# Substitutions in a minibinder against a Crp/Fnr family regulator

The target is a Crp/Fnr family transcriptional regulator from Methylobacteriaceae.

Target sequence: MGFDDDIAILSAAPVFGFFDSGALRLLSFAGERLALDTGETLFRRGDRADGGYVVLSGTIELKGQGGTPVVAGRAALIGRTALFTPGKRPADAVAATKAEVMRISAQLMHRVLKEFPEAAGAIYDWLADDLDELTRGLATVRAKLVDTRAQ

Starting binder sequence: MVEEKERKYEEVHAKGLKLKAENSGDTIKKIQLLNSIEVQKVDLMENTLLELKAAGQRNPALEAVFEQLRFN

The two are predicted to dock like this:
Amino acid sequence: MGFDDDIAILSAAPVFGFFDSGALRLLSFAGERLALDTGETLFRRGDRADGGYVVLSGTIELKGQGGTPVVAGRAALIGRTALFTPGKRPADAVAATKAEVMRISAQLMHRVLKEFPEAAGAIYDWLADDLDELTRGLATVRAKLVDTRAQ
Amino acid sequence: MVEEKERKYEEVHAKGLKLKAENSGDTIKKIQLLNSIEVQKVDLMENTLLELKAAGQRNPALEAVFEQLRFN
């Protein structure tokens, strides 16, 4: 898979779609391409997280404690929060097939956001809208919990 | 304990509103702060859904949305 293919995949991923071709070329050039065999671990729950991954090919399975696994395929973004803020991985990530991912470090993302302020503004606006949606969902769940406690 | 969780919810919510009301400041720092608030709200949602499940009050649609958010 070539350099231009990587740019097309990145442009289709969450967050990365806000970057123009110049920013995407920088990300593709400076990002780290990793190949995984089926069953190979990308990271484990509790590992330090200082970046995210975009799936270039194959599938990655994400499994937390006791929950149903989530499957991430081509153009999926794994670890979005770790692109902006260091933290811990909330789940195991294991290749369900032979896979390739591109690692974008938080440091690389920070540099790209500084270089491309229009994209940074768009990402902020998008994150703010995403937070509003999460807030409405949380309010619904909280209201149900309050009702349950009142029984 | 219940009152502490309600107070935490209100604190996190107020921080989010304050950040969004700011008209100035470093955009990258605002992204980082917004992201940290989102992480706290995801944690609160996880805890709330677990309490509802323990009380027999599941919401599968919200659980599915949360599963996608939790692993991002």

All structures and binding effects described here come from computational prediction, not laboratory measurement.

## Phenylalanine in place of Leu69

The first mutant puts phenylalanine in place of Leu69 in the binder's third helix, and predicted binding is greatly enhanced. Leucine only grazes target Leu134, whereas phenylalanine packs against both Glu133 and Leu134, probably because its larger ring spans the gap. This mutant becomes the parent sequence.

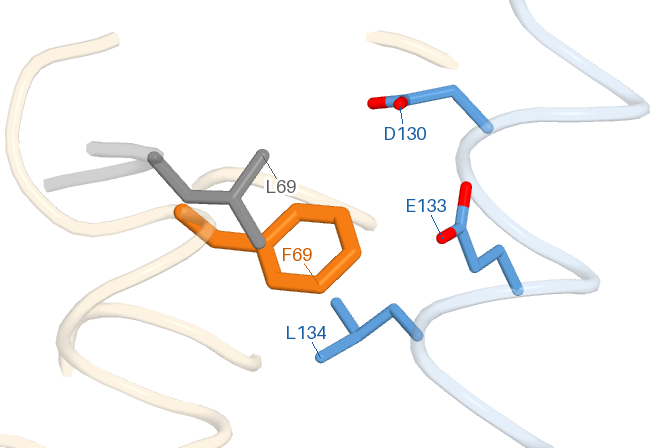
Phenylalanine (orange) in place of Leu69 (gray), with target Asp130, Glu133 and Leu134 in blue. Throughout, dashed lines are the polar contacts of just the one model drawn; the text follows the consensus of the predictions, so the two can differ.

## Aspartate in place of Asn72

With aspartate in place of the binder's terminal Asn72, predicted affinity falls below that of the parent sequence. Packing against target Arg80 gives way to a hydrogen bond between their backbones, and the new charge finds no salt bridge. Binder Glu46 also loses its salt bridge to target Arg45.

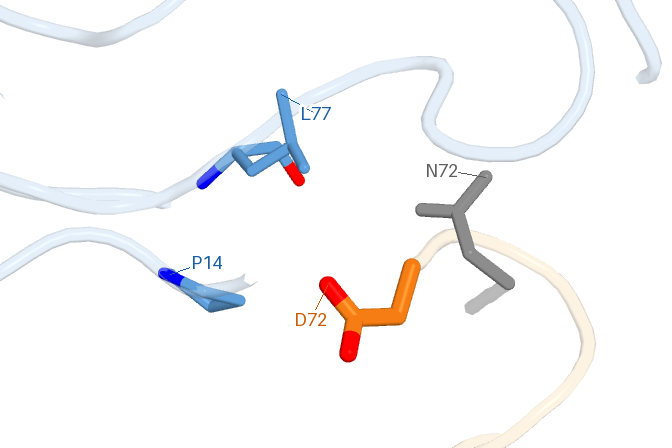
Aspartate in place of Asn72, with target Pro14 and Leu77.

## Glutamate in place of Val2, leucine in place of Phe69

One would expect this double mutant to bind far more weakly than the parent sequence. Neither residue at position 2 steadily touches the target. Leu69 keeps target Leu134 but loses Glu133, and the binder shifts. Given the earlier comparison at position 69, removing the ring is the likelier cause.

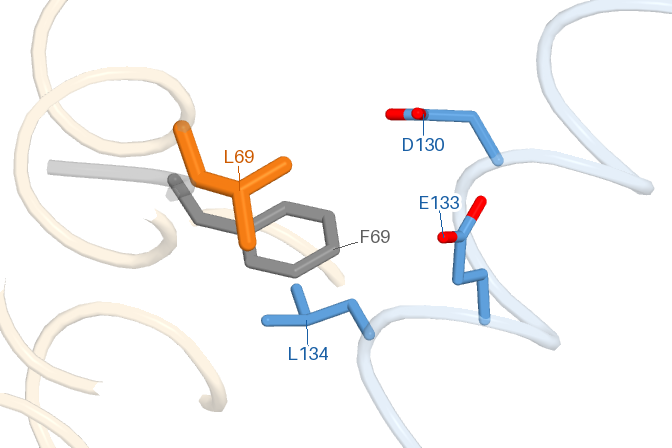
Leucine in place of Phe69, with target Asp130, Glu133 and Leu134.

## Aspartate in place of Glu38

This second-helix mutant is a much weaker predicted binder than the parent sequence. Aspartate still pairs with target Arg80, still sits near the like-charged Asp130, and adds contact with Leu134, so local contacts hardly explain the drop. Elsewhere, binder Glu46, Val65 and Gln68 lose interactions, perhaps as the interface adjusts to the shorter side chain.

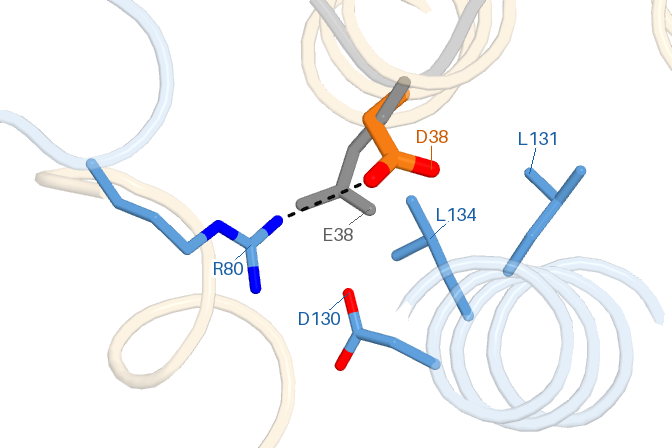
Aspartate in place of Glu38, with target Arg80, Asp130, Leu131 and Leu134.

## Serine in place of Ile31, aspartate in place of Glu46

With both substitutions in the second helix, modelled binding drops sharply. Ile31 nestles among target Phe84, Ala120, Ile123, Tyr124 and Leu127, while the small, polar serine merely brushes Leu113. Asp46 loses the salt bridge to target Arg45, and the binder repositions. Either substitution could be responsible.

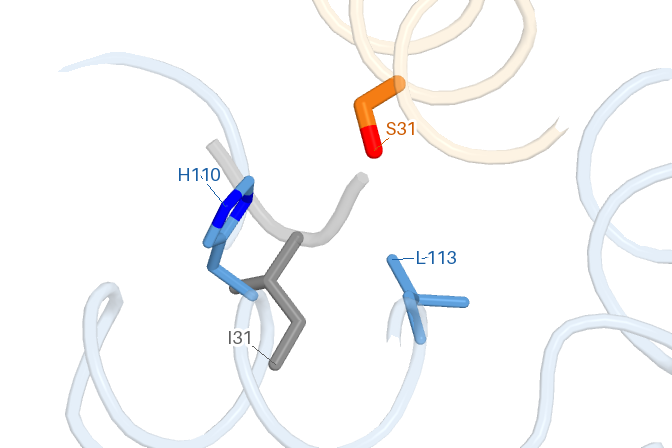
Serine in place of Ile31, with target His110 and Leu113.

## Threonine in place of Arg70

This third-helix substitution reduces predicted affinity. The binder's arginine hydrogen-bonds to the backbone of a target loop at Gly66 and Thr68. Threonine, apparently too short to do so, only skims target Pro90.

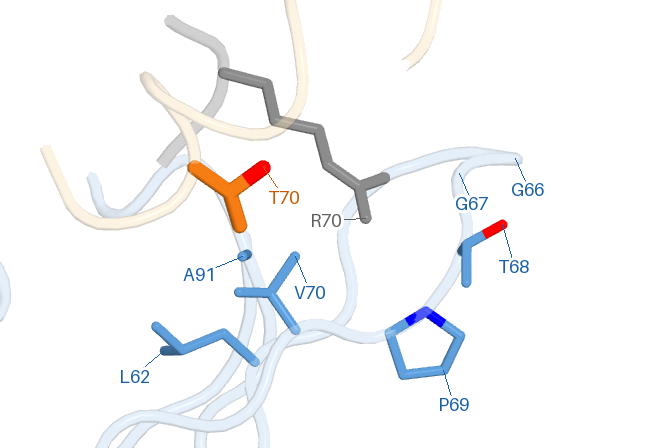
Threonine in place of Arg70, with target residues including Gly66, Gly67 and Thr68.

## Tryptophan in place of Leu34, histidine in place of Gln68

Here the second and third helices change together, and predicted binding is diminished. Tryptophan keeps leucine's contacts with target Tyr124, Leu127 and Ala128, adding Leu131 and a hydrogen bond to Tyr124. However, histidine gives up the hydrogen bond to target Glu133, and binder Ile37, Lys41 and Met45 lose packing. The two substitutions' effects cannot be separated.

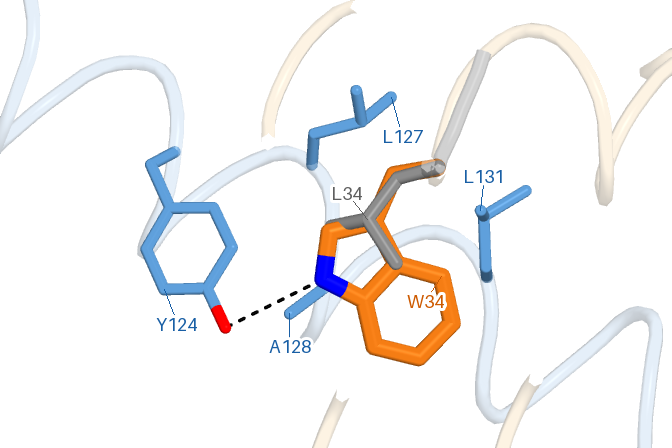
Tryptophan in place of Leu34, with target Tyr124, Leu127, Ala128 and Leu131.

## Asparagine in place of Glu38

Computed affinity after this substitution stands below that of the parent sequence. Asparagine trades the salt bridge with target Arg80 for a hydrogen bond to the Leu127 backbone and packing against Leu131 and Leu134. Aspartate keeps the charge yet suffers more, suggesting that charge helps here only with glutamate's reach.

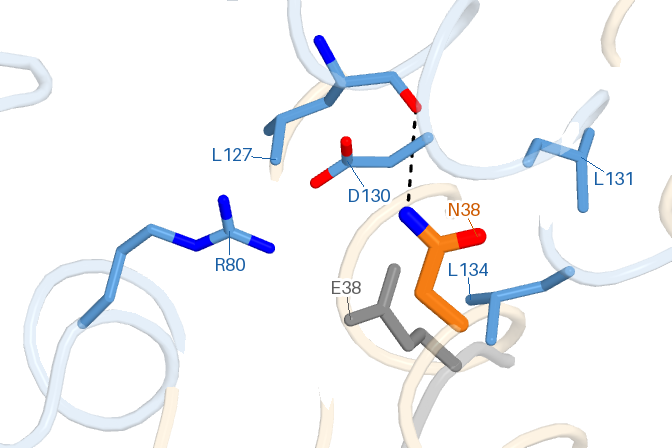
Asparagine in place of Glu38, with target Arg80, Leu127, Asp130, Leu131 and Leu134.

## Valine in place of Ile31

One would expect this mutant to bind more weakly than the parent sequence. Valine retains target Phe84 and Tyr124 but no longer reaches Ala120, Ile123 or Leu127. It is only a carbon smaller, so this hydrophobic patch seems sensitive to how fully it is filled.

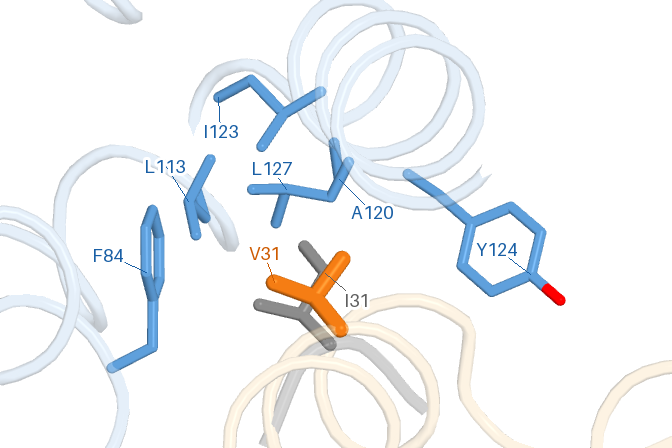
Valine in place of Ile31, with target Phe84, Ala120, Ile123, Tyr124 and Leu127.

## Leucine in place of Glu6, alanine in place of Lys41

Set against the parent sequence, this mutant is a stronger predicted binder. Glu6, in the first helix, has no stable contact in the parent sequence, whereas leucine lies against target Leu138, Val141 and Arg142. In the second helix, Ala41 keeps target Leu134 but releases Leu131.

Binder Glu3 also gains a salt bridge to target Arg149, and binder Tyr9 a hydrogen bond to target Thr135. A nonpolar residue at 6 and less bulk at 41 may let the first helix settle against the target, though neither is tested alone. Both enter the parent sequence.

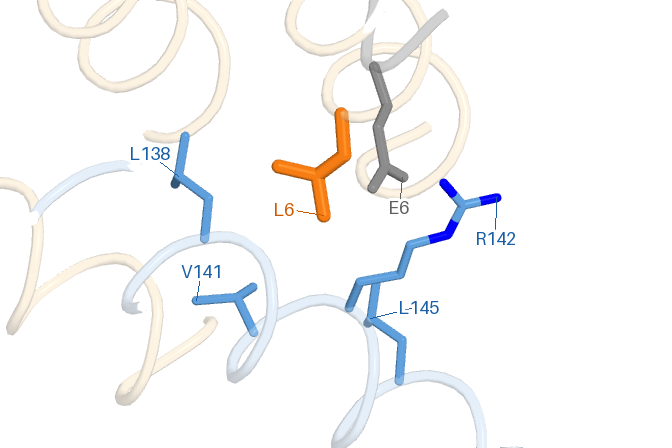
Leucine in place of Glu6, with target Leu138, Val141, Arg142 and Leu145.

## Lysine in place of Leu6, isoleucine in place of Thr27

With this pair, modelled binding falls steeply. Lysine loses target Leu138 and Val141 and rests against Leu145 and the likewise positive Arg142. Ile27, in the second helix, keeps target Ala120 and adds Gly121 and Tyr124. Lost hydrophobic packing at 6 is a plausible cause, but Ile27 may contribute.

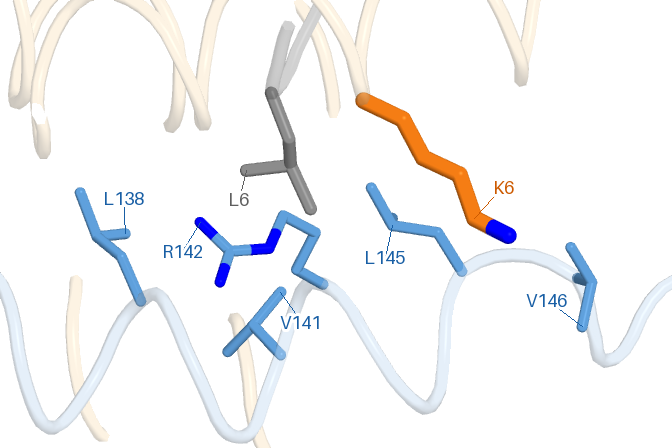
Lysine in place of Leu6, with target Leu138, Val141, Arg142 and Leu145.

## Tryptophan in place of Leu6, leucine in place of Phe71

These substitutions greatly reduce predicted affinity. Despite its size, tryptophan misses target Val141. In the binder's tail, Phe71 contacts target Leu62, Gly64, Val70, Pro90 and Ala91. Leucine keeps only Val70 of these, adding Ala72 and a backbone hydrogen bond to Gly79. A poorer fit at either site could explain the result.

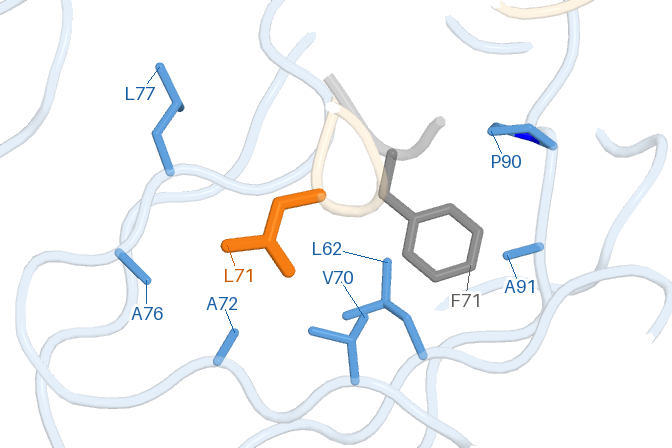
Leucine in place of Phe71, with target residues including Leu62, Val70, Ala72, Pro90 and Ala91.

## Leucine in place of Lys30

Here leucine takes the place of Lys30 in the second helix, and predicted binding is diminished. Both side chains lean on target Tyr124. Binder Glu38 loses touch with target Leu134, but the contacts offer no clear explanation.

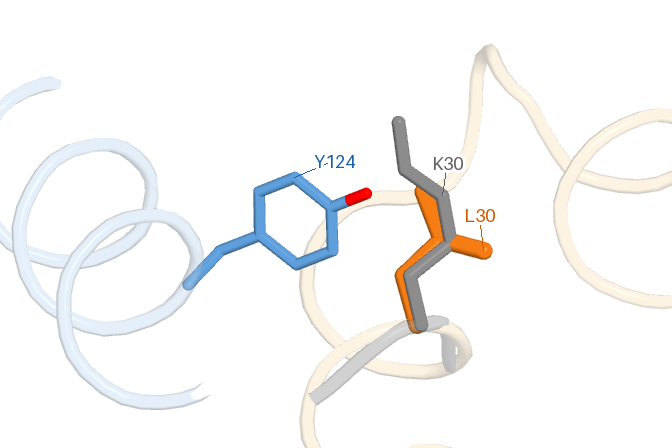
Leucine in place of Lys30, with target Tyr124.

## Methionine in place of Glu3

Predicted affinity after this first-helix substitution is about level with that of the parent sequence. A salt bridge to target Arg149 is exchanged for packing against Arg142 and Leu145, apparently an even trade. The parent sequence keeps Glu3.

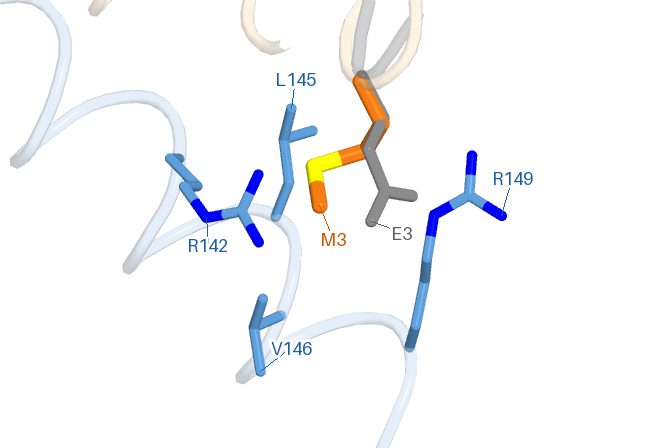
Methionine in place of Glu3, with target Arg142, Leu145, Val146 and Arg149.

## Isoleucine in place of Lys20

One would expect this first-helix mutant to bind more tightly than the parent sequence. Lysine both packs against and hydrogen-bonds to target Tyr124, while isoleucine keeps only the packing. No new contact explains the gain, although a nonpolar side chain may be cheaper to shield from water beside that ring. Ile20 is carried forward.

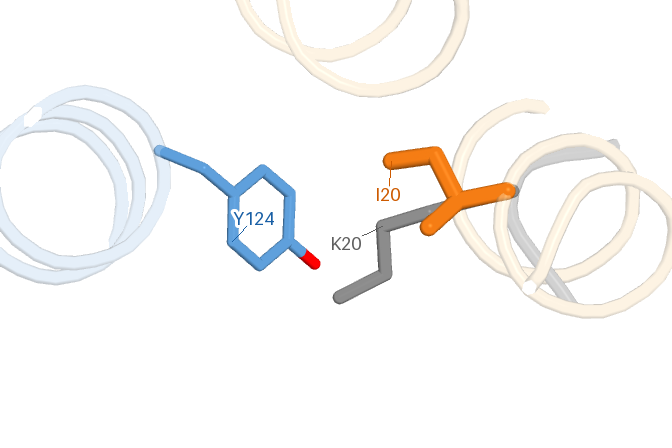
Isoleucine in place of Lys20, with target Tyr124.

## Methionine in place of Ala41

This mutant is a weaker predicted binder than the parent sequence. Methionine touches target Leu134 just as alanine does, while binder Tyr9 loses its hydrogen bond and packing with target Thr135. The extra bulk may crowd the first helix.

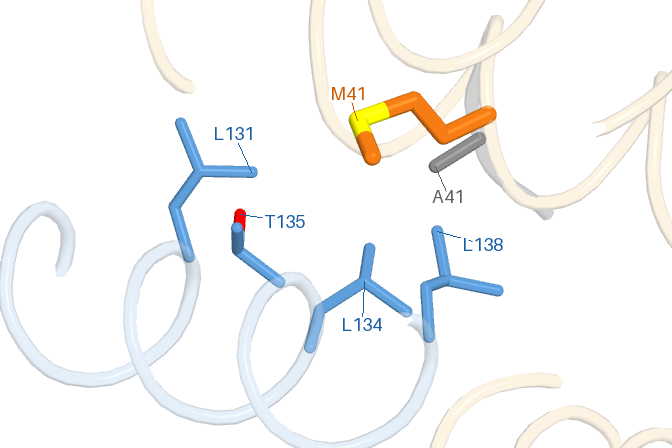
Methionine in place of Ala41, with target Leu131, Leu134, Thr135 and Leu138.

## Leu6, Ile20, Ala41 and Phe69 together

The best design overall has leucine in place of Glu6, isoleucine in place of Lys20, alanine in place of Lys41 and phenylalanine in place of Leu69. It is predicted to bind far better than the starting binder, and its interface is modelled with confidence.

Final binder sequence: MVEEKLRKYEEVHAKGLKLIAENSGDTIKKIQLLNSIEVQAVDLMENTLLELKAAGQRNPALEAVFEQFRFN

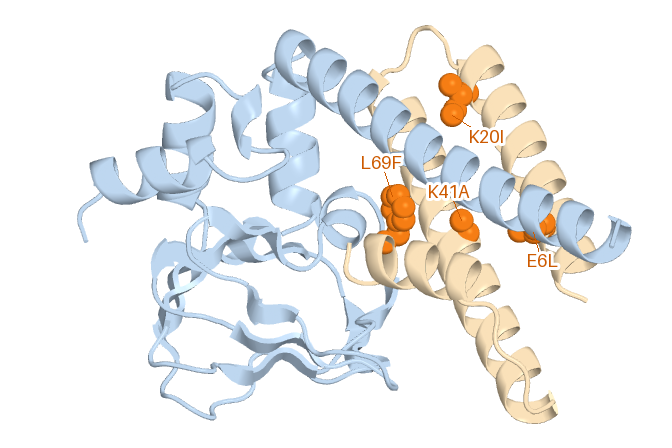
The final complex, with the target pale blue, the binder pale orange and the substituted side chains as orange spheres.

## What this target wants from a binder

The predictions favor well-fitted nonpolar side chains along the target's helical surface. Single substitutions support isoleucine at binder position 31 against target Phe84 and Tyr124, isoleucine at 20 beside that same tyrosine, and phenylalanine at 69 over target Glu133 and Leu134. Leucine at 6, facing target Leu138 and Val141, is favored together with a small alanine at 41. Phe71 and Leu34 look worth keeping, though that evidence comes from double mutants.

Among polar residues, the predictions favor binder Glu38 reaching target Arg80, binder Arg70 reaching the target's loop backbone at Gly66, and asparagine at the binder's end. Position 3 accepts glutamate or methionine.

They argue against shortening binder residues 31, 38, 69 or 70, and against methionine at 41 or aspartate at 72. Added hydrophobicity has to be judged site by site: beside target Tyr124, isoleucine in place of Lys20 improves predicted binding, while leucine in place of Lys30 weakens it.